Mutations in a minibinder against an Ustilaginaceae embryo-specific protein

The target was an embryo-specific protein from the fungal family Ustilaginaceae, possibly a single domain of it. The site was a largely helical surface rich in alanine and other aliphatic residues, with polar and charged side chains nearby.

Target sequence: MVNRFAPVDSIHQALHAYHVVADERGEIVSSVHYCSCSATGEHFQCLIYDSDRADAKLIGVEYMIPEEVFLGLPEEEKRFWHSHVYEVMSGSLVLIGLRAGAVAEAAASAVKGAEDAIKAVAGDGATGGAVPDAAELAALNRVKKLYGKAIHTWHPPTSAVPLGVPRLMMPSDPKHGGVPQEMIQDRDERYGVNTERKKQQRHQKLSDSYVPNSAADQYIHSVKTLQFTAEERQVRPA

Starting minibinder, 68 residues: DDDDDDEEKVKKLMRILIKALEKVKDPENKRIIIRFLRMILHSTDDDNPDMKHLKKKARRVIRRAERR

Backbone model:
Amino acid sequence: MVNRFAPVDSIHQALHAYHVVADERGEIVSSVHYCSCSATGEHFQCLIYDSDRADAKLIGVEYMIPEEVFLGLPEEEKRFWHSHVYEVMSGSLVLIGLRAGAVAEAAASAVKGAEDAIKAVAGDGATGGAVPDAAELAALNRVKKLYGKAIHTWHPPTSAVPLGVPRLMMPSDPKHGGVPQEMIQDRDERYGVNTERKKQQRHQKLSDSYVPNSAADQYIHSVKTLQFTAEERQVRPA
Amino acid sequence: DDDDDDEEKVKKLMRILIKALEKVKDPENKRIIIRFLRMILHSTDDDNPDMKHLKKKARRVIRRAERR
């Protein structure tokens, strides 16, 4: 049987992250990322929504790649990409959902009891419930070593439709104050998480030794960064 | 302690997925299991001998499953 929704059904994790408009450090938005990984497990791709509600707006996309792929990029392309170490170690990046339904069903076809065992580790597939700490730490141990390129296409608070050009987005960073405490409190209340507990746990259980490649995150240390514009171009005839 | 319990849960999950991959006949279910198992492989460190051994076994079983 053909599953015509296989691309979206392969989404297996939901993460909450704070995104900053790359050239507007004071413009921080709350976002929920619905991510799937490639067949090799090396790359991730995410649909980004403004919430986890049924009527959430699709506001962007993000791609995540491993360091060896990032290092092979042209130097100008590297300027679009950011690391995730600060987001993970600070507790600002959290998993709010983990969906293992497809693999649970596939495994249950061959091994009795596999579905229950998988749900015990990865959760029962319900959104809004707590993700088990072990599953979150494993997922974020991977994400910590990935480089992301995030692009938003819609800012719903100012417009009922997606207007204008896409915007390059970056994570918050420690040099420019991090995420405001009231935004952290709002996120924690909404999703039932404790950011400070996660920060302490991650410093205890995840290695601090990974240092992101310095070609990433140029937006942190420079007064100039990349941002998209629209340009009128001559249409070439067929 | 909580750290030991968490790691044991991941190991148990890996063992179940390895066993399922050895038995699964359906090609689509096979691909689903392989992808999830690879995700776990990339998400876990090789710091202790039990995990290192289990990951090595998982890689071997994946290779066999892709060949058949």

All structures and outcomes here were computed, and none was confirmed by experiment. At the start, the binder's first helix lay against target residues including Ala107, Ile118 and Val121, while its second met Val103, Ala106, His12 and Ala138. Each mutant was made from the working design, the best so far, and compared with it.

The first mutant combined Ala20Met and Asp45Trp. Ala20, in the first helix, had rested on target Ala107, and Asp45, in a loop, had formed a salt bridge with target Lys145. For this variant, predicted affinity declined. No reliable bound structure emerged, so contacts could not explain the result. Crowding at position 20 and loss of the charge pair were both plausible.

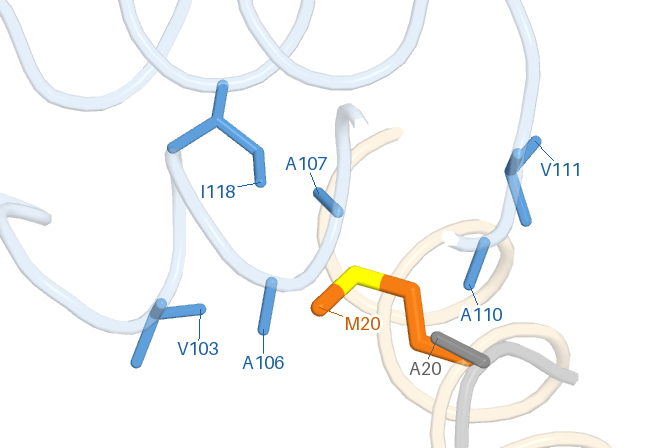
Ala20Met near target Ala107, Val111 and Ile118, with the old side chain gray, the new one orange and target residues blue. Only one of the repeated predictions is pictured each time, with dashes for its possible hydrogen bonds; a bond that most other predictions lack is treated as absent in the text.

Asp6Leu and Lys9Asp both fell in the first helix. Asp6 had touched target Ala134 and paired with Lys205, while Lys9 lay against target Val121. For the binder carrying both, modelled association was favored, and it became the working design. The binder shifted: Leu6 met target Ala134 and Leu137, Asp9 kept Val121, and binder Lys12 joined it there. The salt bridges to target Lys205 were lost. Leucine probably suited this nonpolar patch better than aspartate, although neither mutation was tested alone.

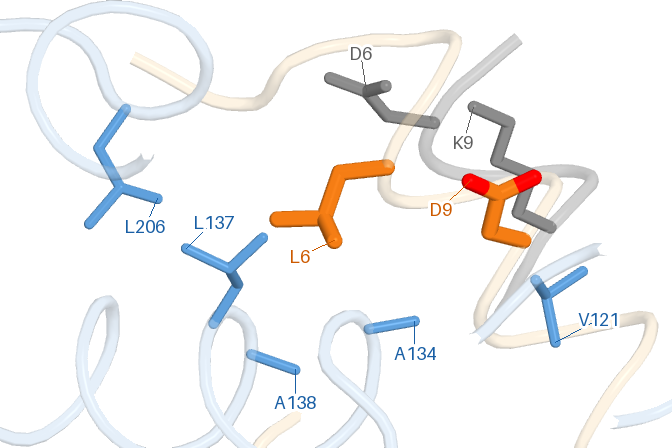
Asp6Leu and Lys9Asp near target Val121, Ala134 and Leu137, with the old binder laid onto the new pose.

Val10Phe and Leu17Tyr put aromatic rings on the same helix. Val10 had only grazed target Ala134 and Ala138, as Leu17 had Val103, Ala107 and Ile118. This mutant was expected to bind far less avidly than the working design. It could not be placed on the target with confidence, which suggested that light contact did not mean room for a ring, at one position or both.

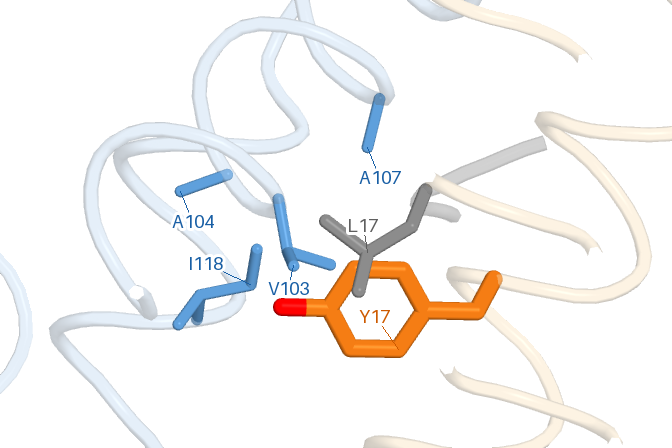
Leu17Tyr beside target Val103, Ala104, Ala107 and Ile118.

Ile16Tyr and Ile33Trp changed one residue in each contacting helix. Ile16 had nestled among target Ala114, Ala117 and Ile118, and Ile33 had covered target Ala106. The predicted hold on the target was far looser, and the binding geometry was uncertain. Alanine-rich surfaces let helices approach closely, so bulky rings may have forced the partners apart.

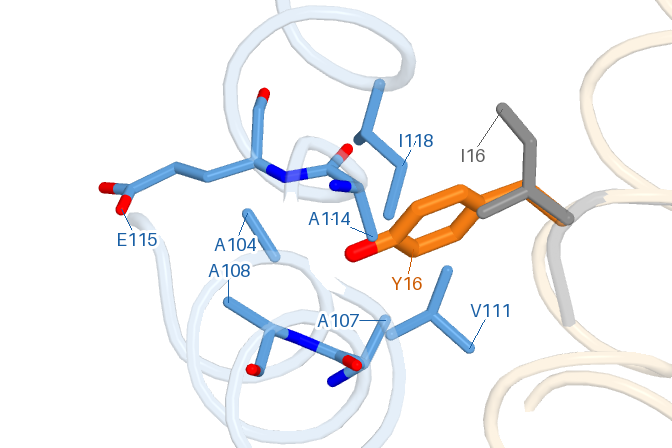
Ile16Tyr near target Val111, Ala114 and Ile118, with the variant laid onto the earlier design's pose.

Ala20Leu came with Met39Thr. Ala20 had sat on target Ala107, and Met39, in the second helix, on target His12 and Gln13. Computed affinity fell for this variant. Leu20 added target Val111 and Ile118, and Thr39 hydrogen-bonded to the backbone of target His12, but binder Leu6, Asp9 and Leu13 each lost a contact. The larger residue at position 20 may have eased the first helix away, or threonine may have offered too little nonpolar surface.

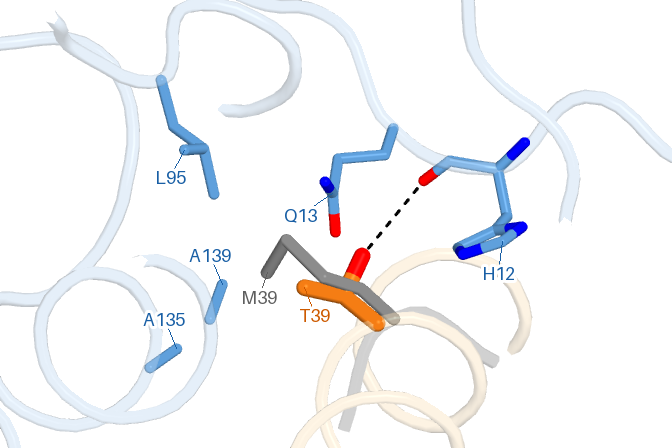
Met39Thr among target His12, Gln13, Leu95, Ala135 and Ala139.

Asp9Met and Met39Tyr replaced residues that had touched, respectively, target Val121 and target His12 and Gln13. With these mutations, predicted association was disfavored relative to the working design. The binder moved, with Met9 adding target Ala134 and Ala138 and Tyr39 turning to target Cys37, Phe44 and Arg142. Binder Arg35 left target His12 and Leu98. Accommodating the larger side chains may have cost more than their new contacts returned.

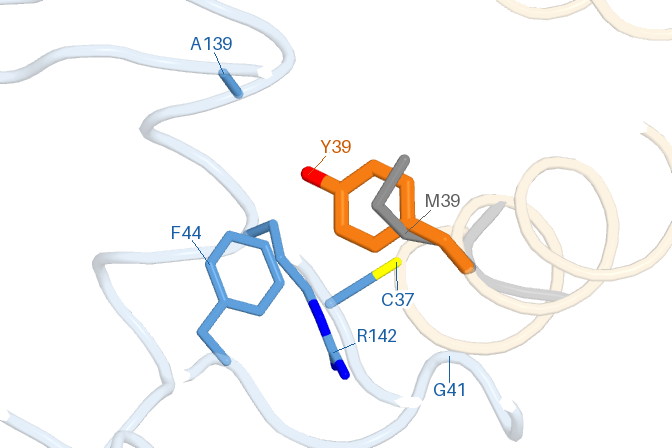
Met39Tyr near target Cys37, Phe44 and Arg142, with the old binder laid onto the new pose.

Lys12Tyr was paired with Ser43Met. Lys12 had leaned on target Val121, and Ser43, at the end of the second helix, on target Ala138 and Ala139. The mutant was predicted to bind much less avidly. No dependable complex was available to inspect, but methionine may not have fitted where serine had, and tyrosine may have suited position 12 less than flexible lysine.

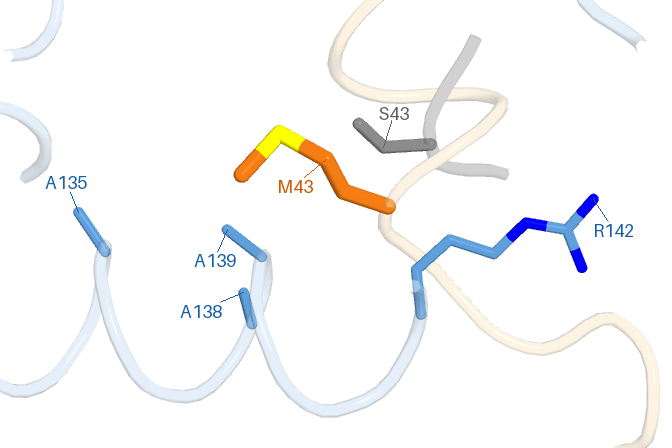
Ser43Met beside target Ala135, Ala138, Ala139 and Arg142.

Arg38Ile and Met39Leu changed neighbors in the second helix. Arg38 had brushed target Asp9 and His12, while Met39 lay on target His12 and Gln13. The modelled hold became tighter, and both mutations were carried forward. Ile38 settled against target His12, and Leu39 kept target Gln13 while reaching Leu95 and Leu98. Leucine seemed a better match for these aliphatic partners than threonine or tyrosine, though every mutation at position 39 had a companion.

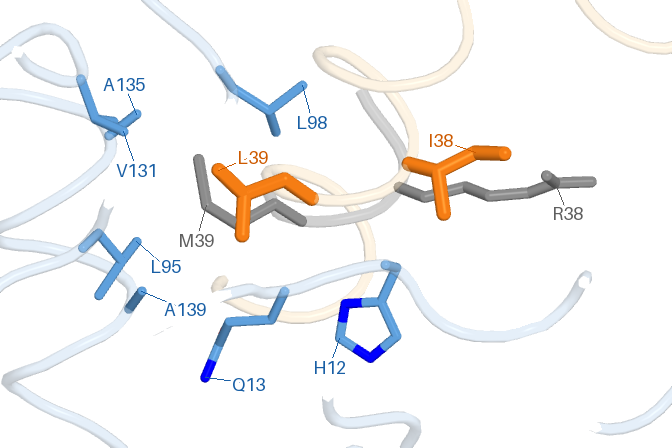
Arg38Ile and Met39Leu with target His12, Gln13, Leu95 and Leu98.

Asn29Met and His42Tyr lay toward opposite ends of that helix. Asn29 had touched target Ala106 and hydrogen-bonded to Ser109. His42 had met target His12 and Cys37, with a backbone hydrogen bond to Arg142. For this variant, predicted affinity dropped. Tyr42 kept those partners and added target Ala39, whereas Met29 retained only Ala106, and binder Leu39 lost target Leu98. The missing bond to Ser109 was a plausible cost, though not an isolated one.

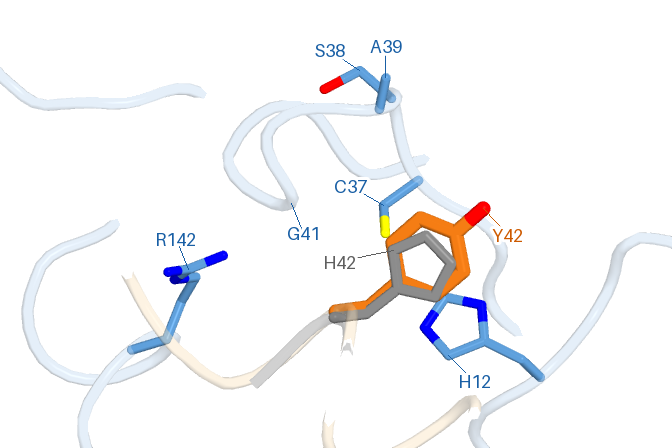
His42Tyr among target His12, Cys37, Ala39 and Arg142.

Asp9Gly and Leu13Val shortened two side chains in the first helix. Both had contacted target Val121, and Leu13 also Ile118. Computed association was less favorable for this binder than for the working design. Gly9 and Val13 only skimmed target Val121. Valine probably lacked the reach of leucine, and glycine may also have destabilized the helix.

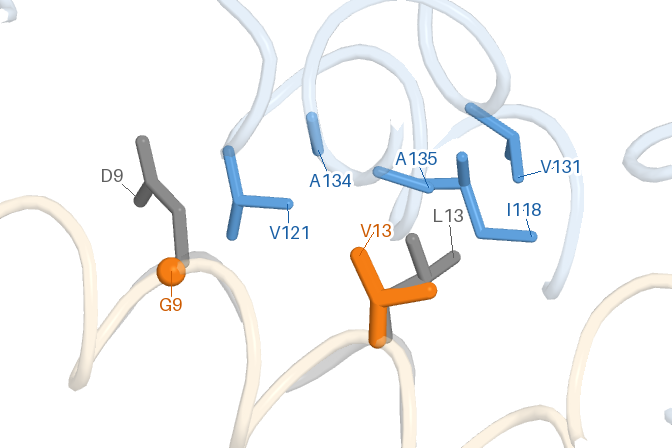
Asp9Gly and Leu13Val near target Ile118, Val121 and Val131.

Phe36Met was made alone, in the middle of the second helix, where the ring had touched target Leu98, Val103, Pro132 and Ala135. This mutant was expected to bind far more avidly, and it became the working design. Met36 lay against target Val103, Val131 and Pro132. Binder Leu13, Ile32 and Ile40 gained target Pro132, Leu98 and Ala135, respectively, although Leu39 lost Leu98. The gain belonged to this one mutation, probably because a slimmer, flexible side chain stayed nonpolar while letting both helices settle closer.

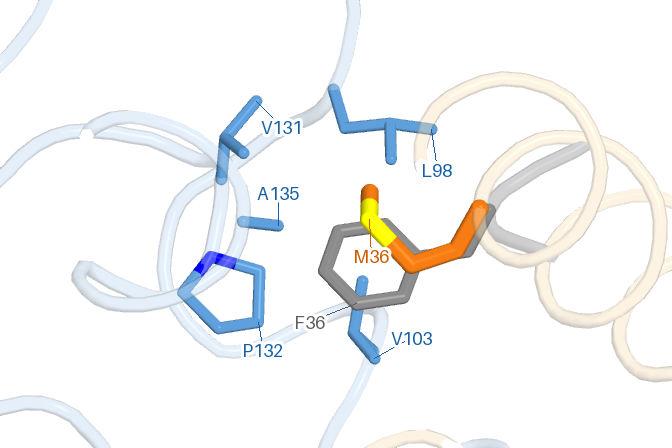
Phe36Met among target Leu98, Val103, Val131, Pro132 and Ala135.

Val10Tyr and Lys12Val altered the first helix, where Val10 now rested on target Ala134 and Lys12 on target Val121. The predicted hold was much looser, with no trustworthy placement of the binder. Both mutants with a ring at position 10 had thus fared badly, consistent with limited space there. Valine at position 12, shorter and less suited to a helix than lysine, could also have contributed.

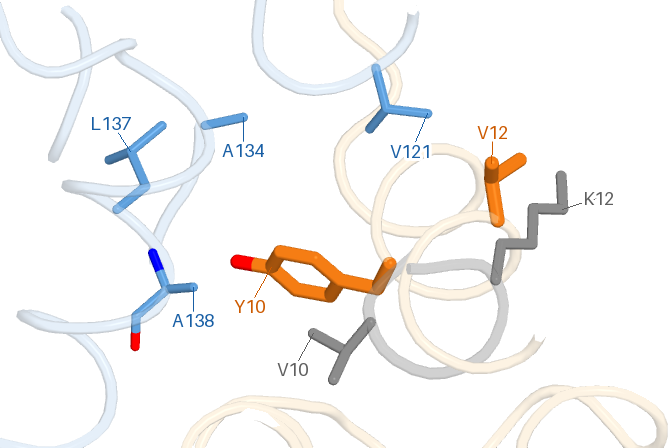
Val10Tyr and Lys12Val near target Val121, Ala134, Leu137 and Ala138.

Asp2Lys was combined with Asp50Glu. Asp2, at the start of the first helix, had scarcely reached target Lys205, and Asp50, in the third, had no consistent partner on the target. Predicted affinity improved for this variant, and both mutations were kept. Lys2 hydrogen-bonded to the backbone of target His203 and lay along Gln204, Lys205 and Leu206, while binder Leu6 lost target Ala134. Glu50 still made no lasting contact. The new contacts offered a likely explanation, but the two mutations were never separated.

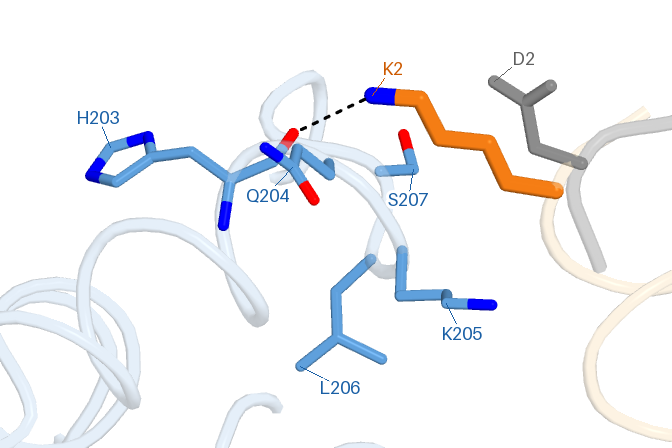
Asp2Lys alongside target His203, Gln204, Lys205 and Leu206.

Arg35Gln removed a charge from a second-helix position that by then had no stable contact with the target. For the binder carrying it, modelled association was on par with the working design, which was retained. Gln35 only brushed target Leu98, suggesting that neither side chain contributed much.

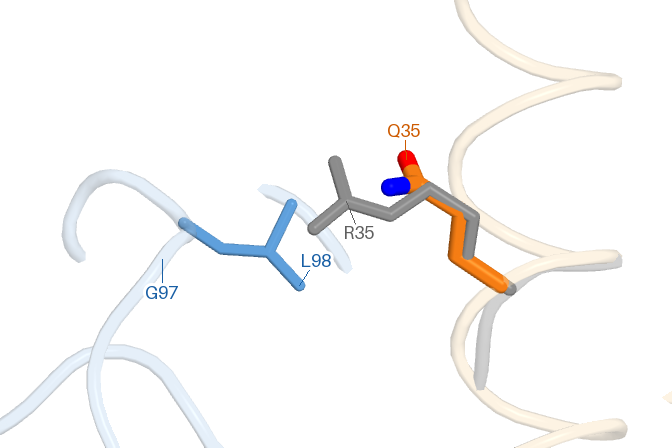
Arg35Gln near target Gly97 and Leu98.

Ile32Val trimmed a second-helix residue lying on target Ala102, Val103 and Ala106. The mutant was expected to bind about as well as the working design, and it was not adopted. Val32 kept the same partners, so the extra carbon of isoleucine appeared dispensable.

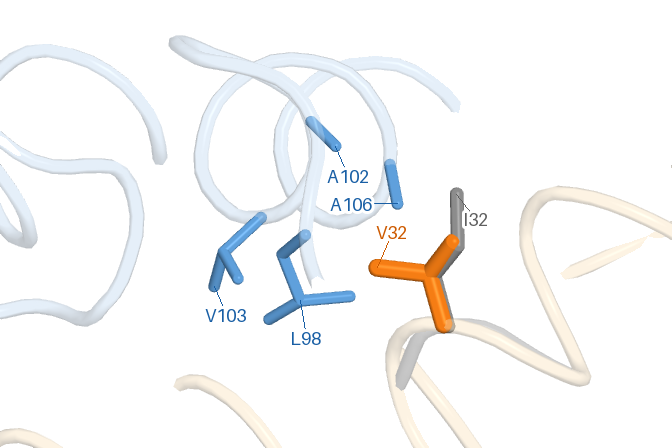
Ile32Val with target Leu98, Ala102, Val103 and Ala106.

Asn29Tyr came with Thr44Glu. Asn29 had contacted target Ala106 and hydrogen-bonded to Ser109, while Thr44, in the loop after the second helix, had grazed target Arg142. The computed hold was looser. Tyr29 hydrogen-bonded to target Glu105 instead of Ser109, and Glu44 made a hydrogen bond to target Asn141 and a salt bridge with Lys145. Binder Lys2, Leu39 and Ser43 each lost a partner, although Leu6 and Leu39 gained others. The contacts gave no clear explanation, but both replacements of Asn29 had given up the Ser109 bond.

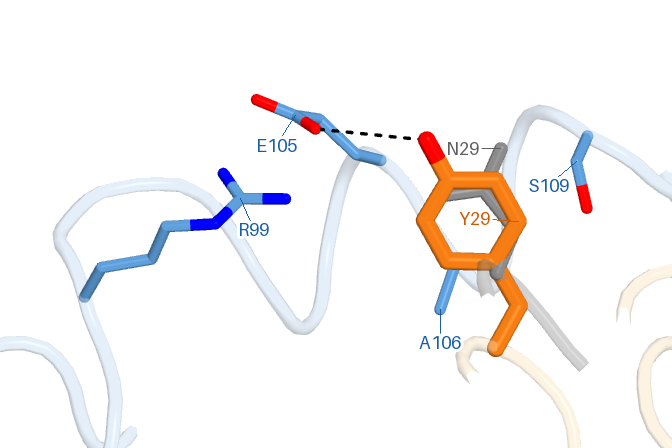
Asn29Tyr near target Arg99, Glu105, Ala106 and Ser109.

The best design overall carried Asp2Lys, Asp6Leu, Lys9Asp, Phe36Met, Arg38Ile, Met39Leu and Asp50Glu. It was predicted to bind far better than the start, and its interface was modelled with confidence.

Final sequence: DKDDDLEEDVKKLMRILIKALEKVKDPENKRIIIRMLILILHSTDDDNPEMKHLKKKARRVIRRAERR

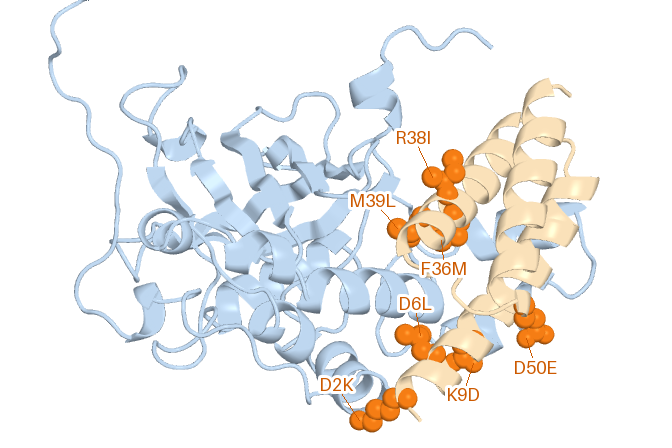
The final complex, with the target pale blue, the binder pale orange and side chains that differ from the start as orange spheres.

Against this target, the predictions favored two helices presenting medium-sized, nonaromatic, nonpolar side chains. On the first, Leu6, Val10, Leu13 and Ile16 covered target Leu137, Ala134, Val121 and Ile118. On the second, isoleucine or valine at position 32, with Ile33, Met36, Leu39 and Ile40, covered the surface around target Leu95, Val103, Ala106, Pro132 and Ala135. Flexible methionine at position 36 had the clearest support. Polar contacts in the favored design came from binder Lys2 to the backbone of target His203, Asn29 to target Ser109, and the His42 backbone and Asp45 to target Arg142.

The predictions also favored keeping binder positions 20 and 43 small. They argued against aromatic rings at 10, 12, 16, 17, 33 and 39, against shortening Leu13 and against replacing Asn29, though each of these cautions rested on paired mutations. Added contacts alone were a poor guide, and a close fit of both helices to the alanine-rich surface appeared to matter more.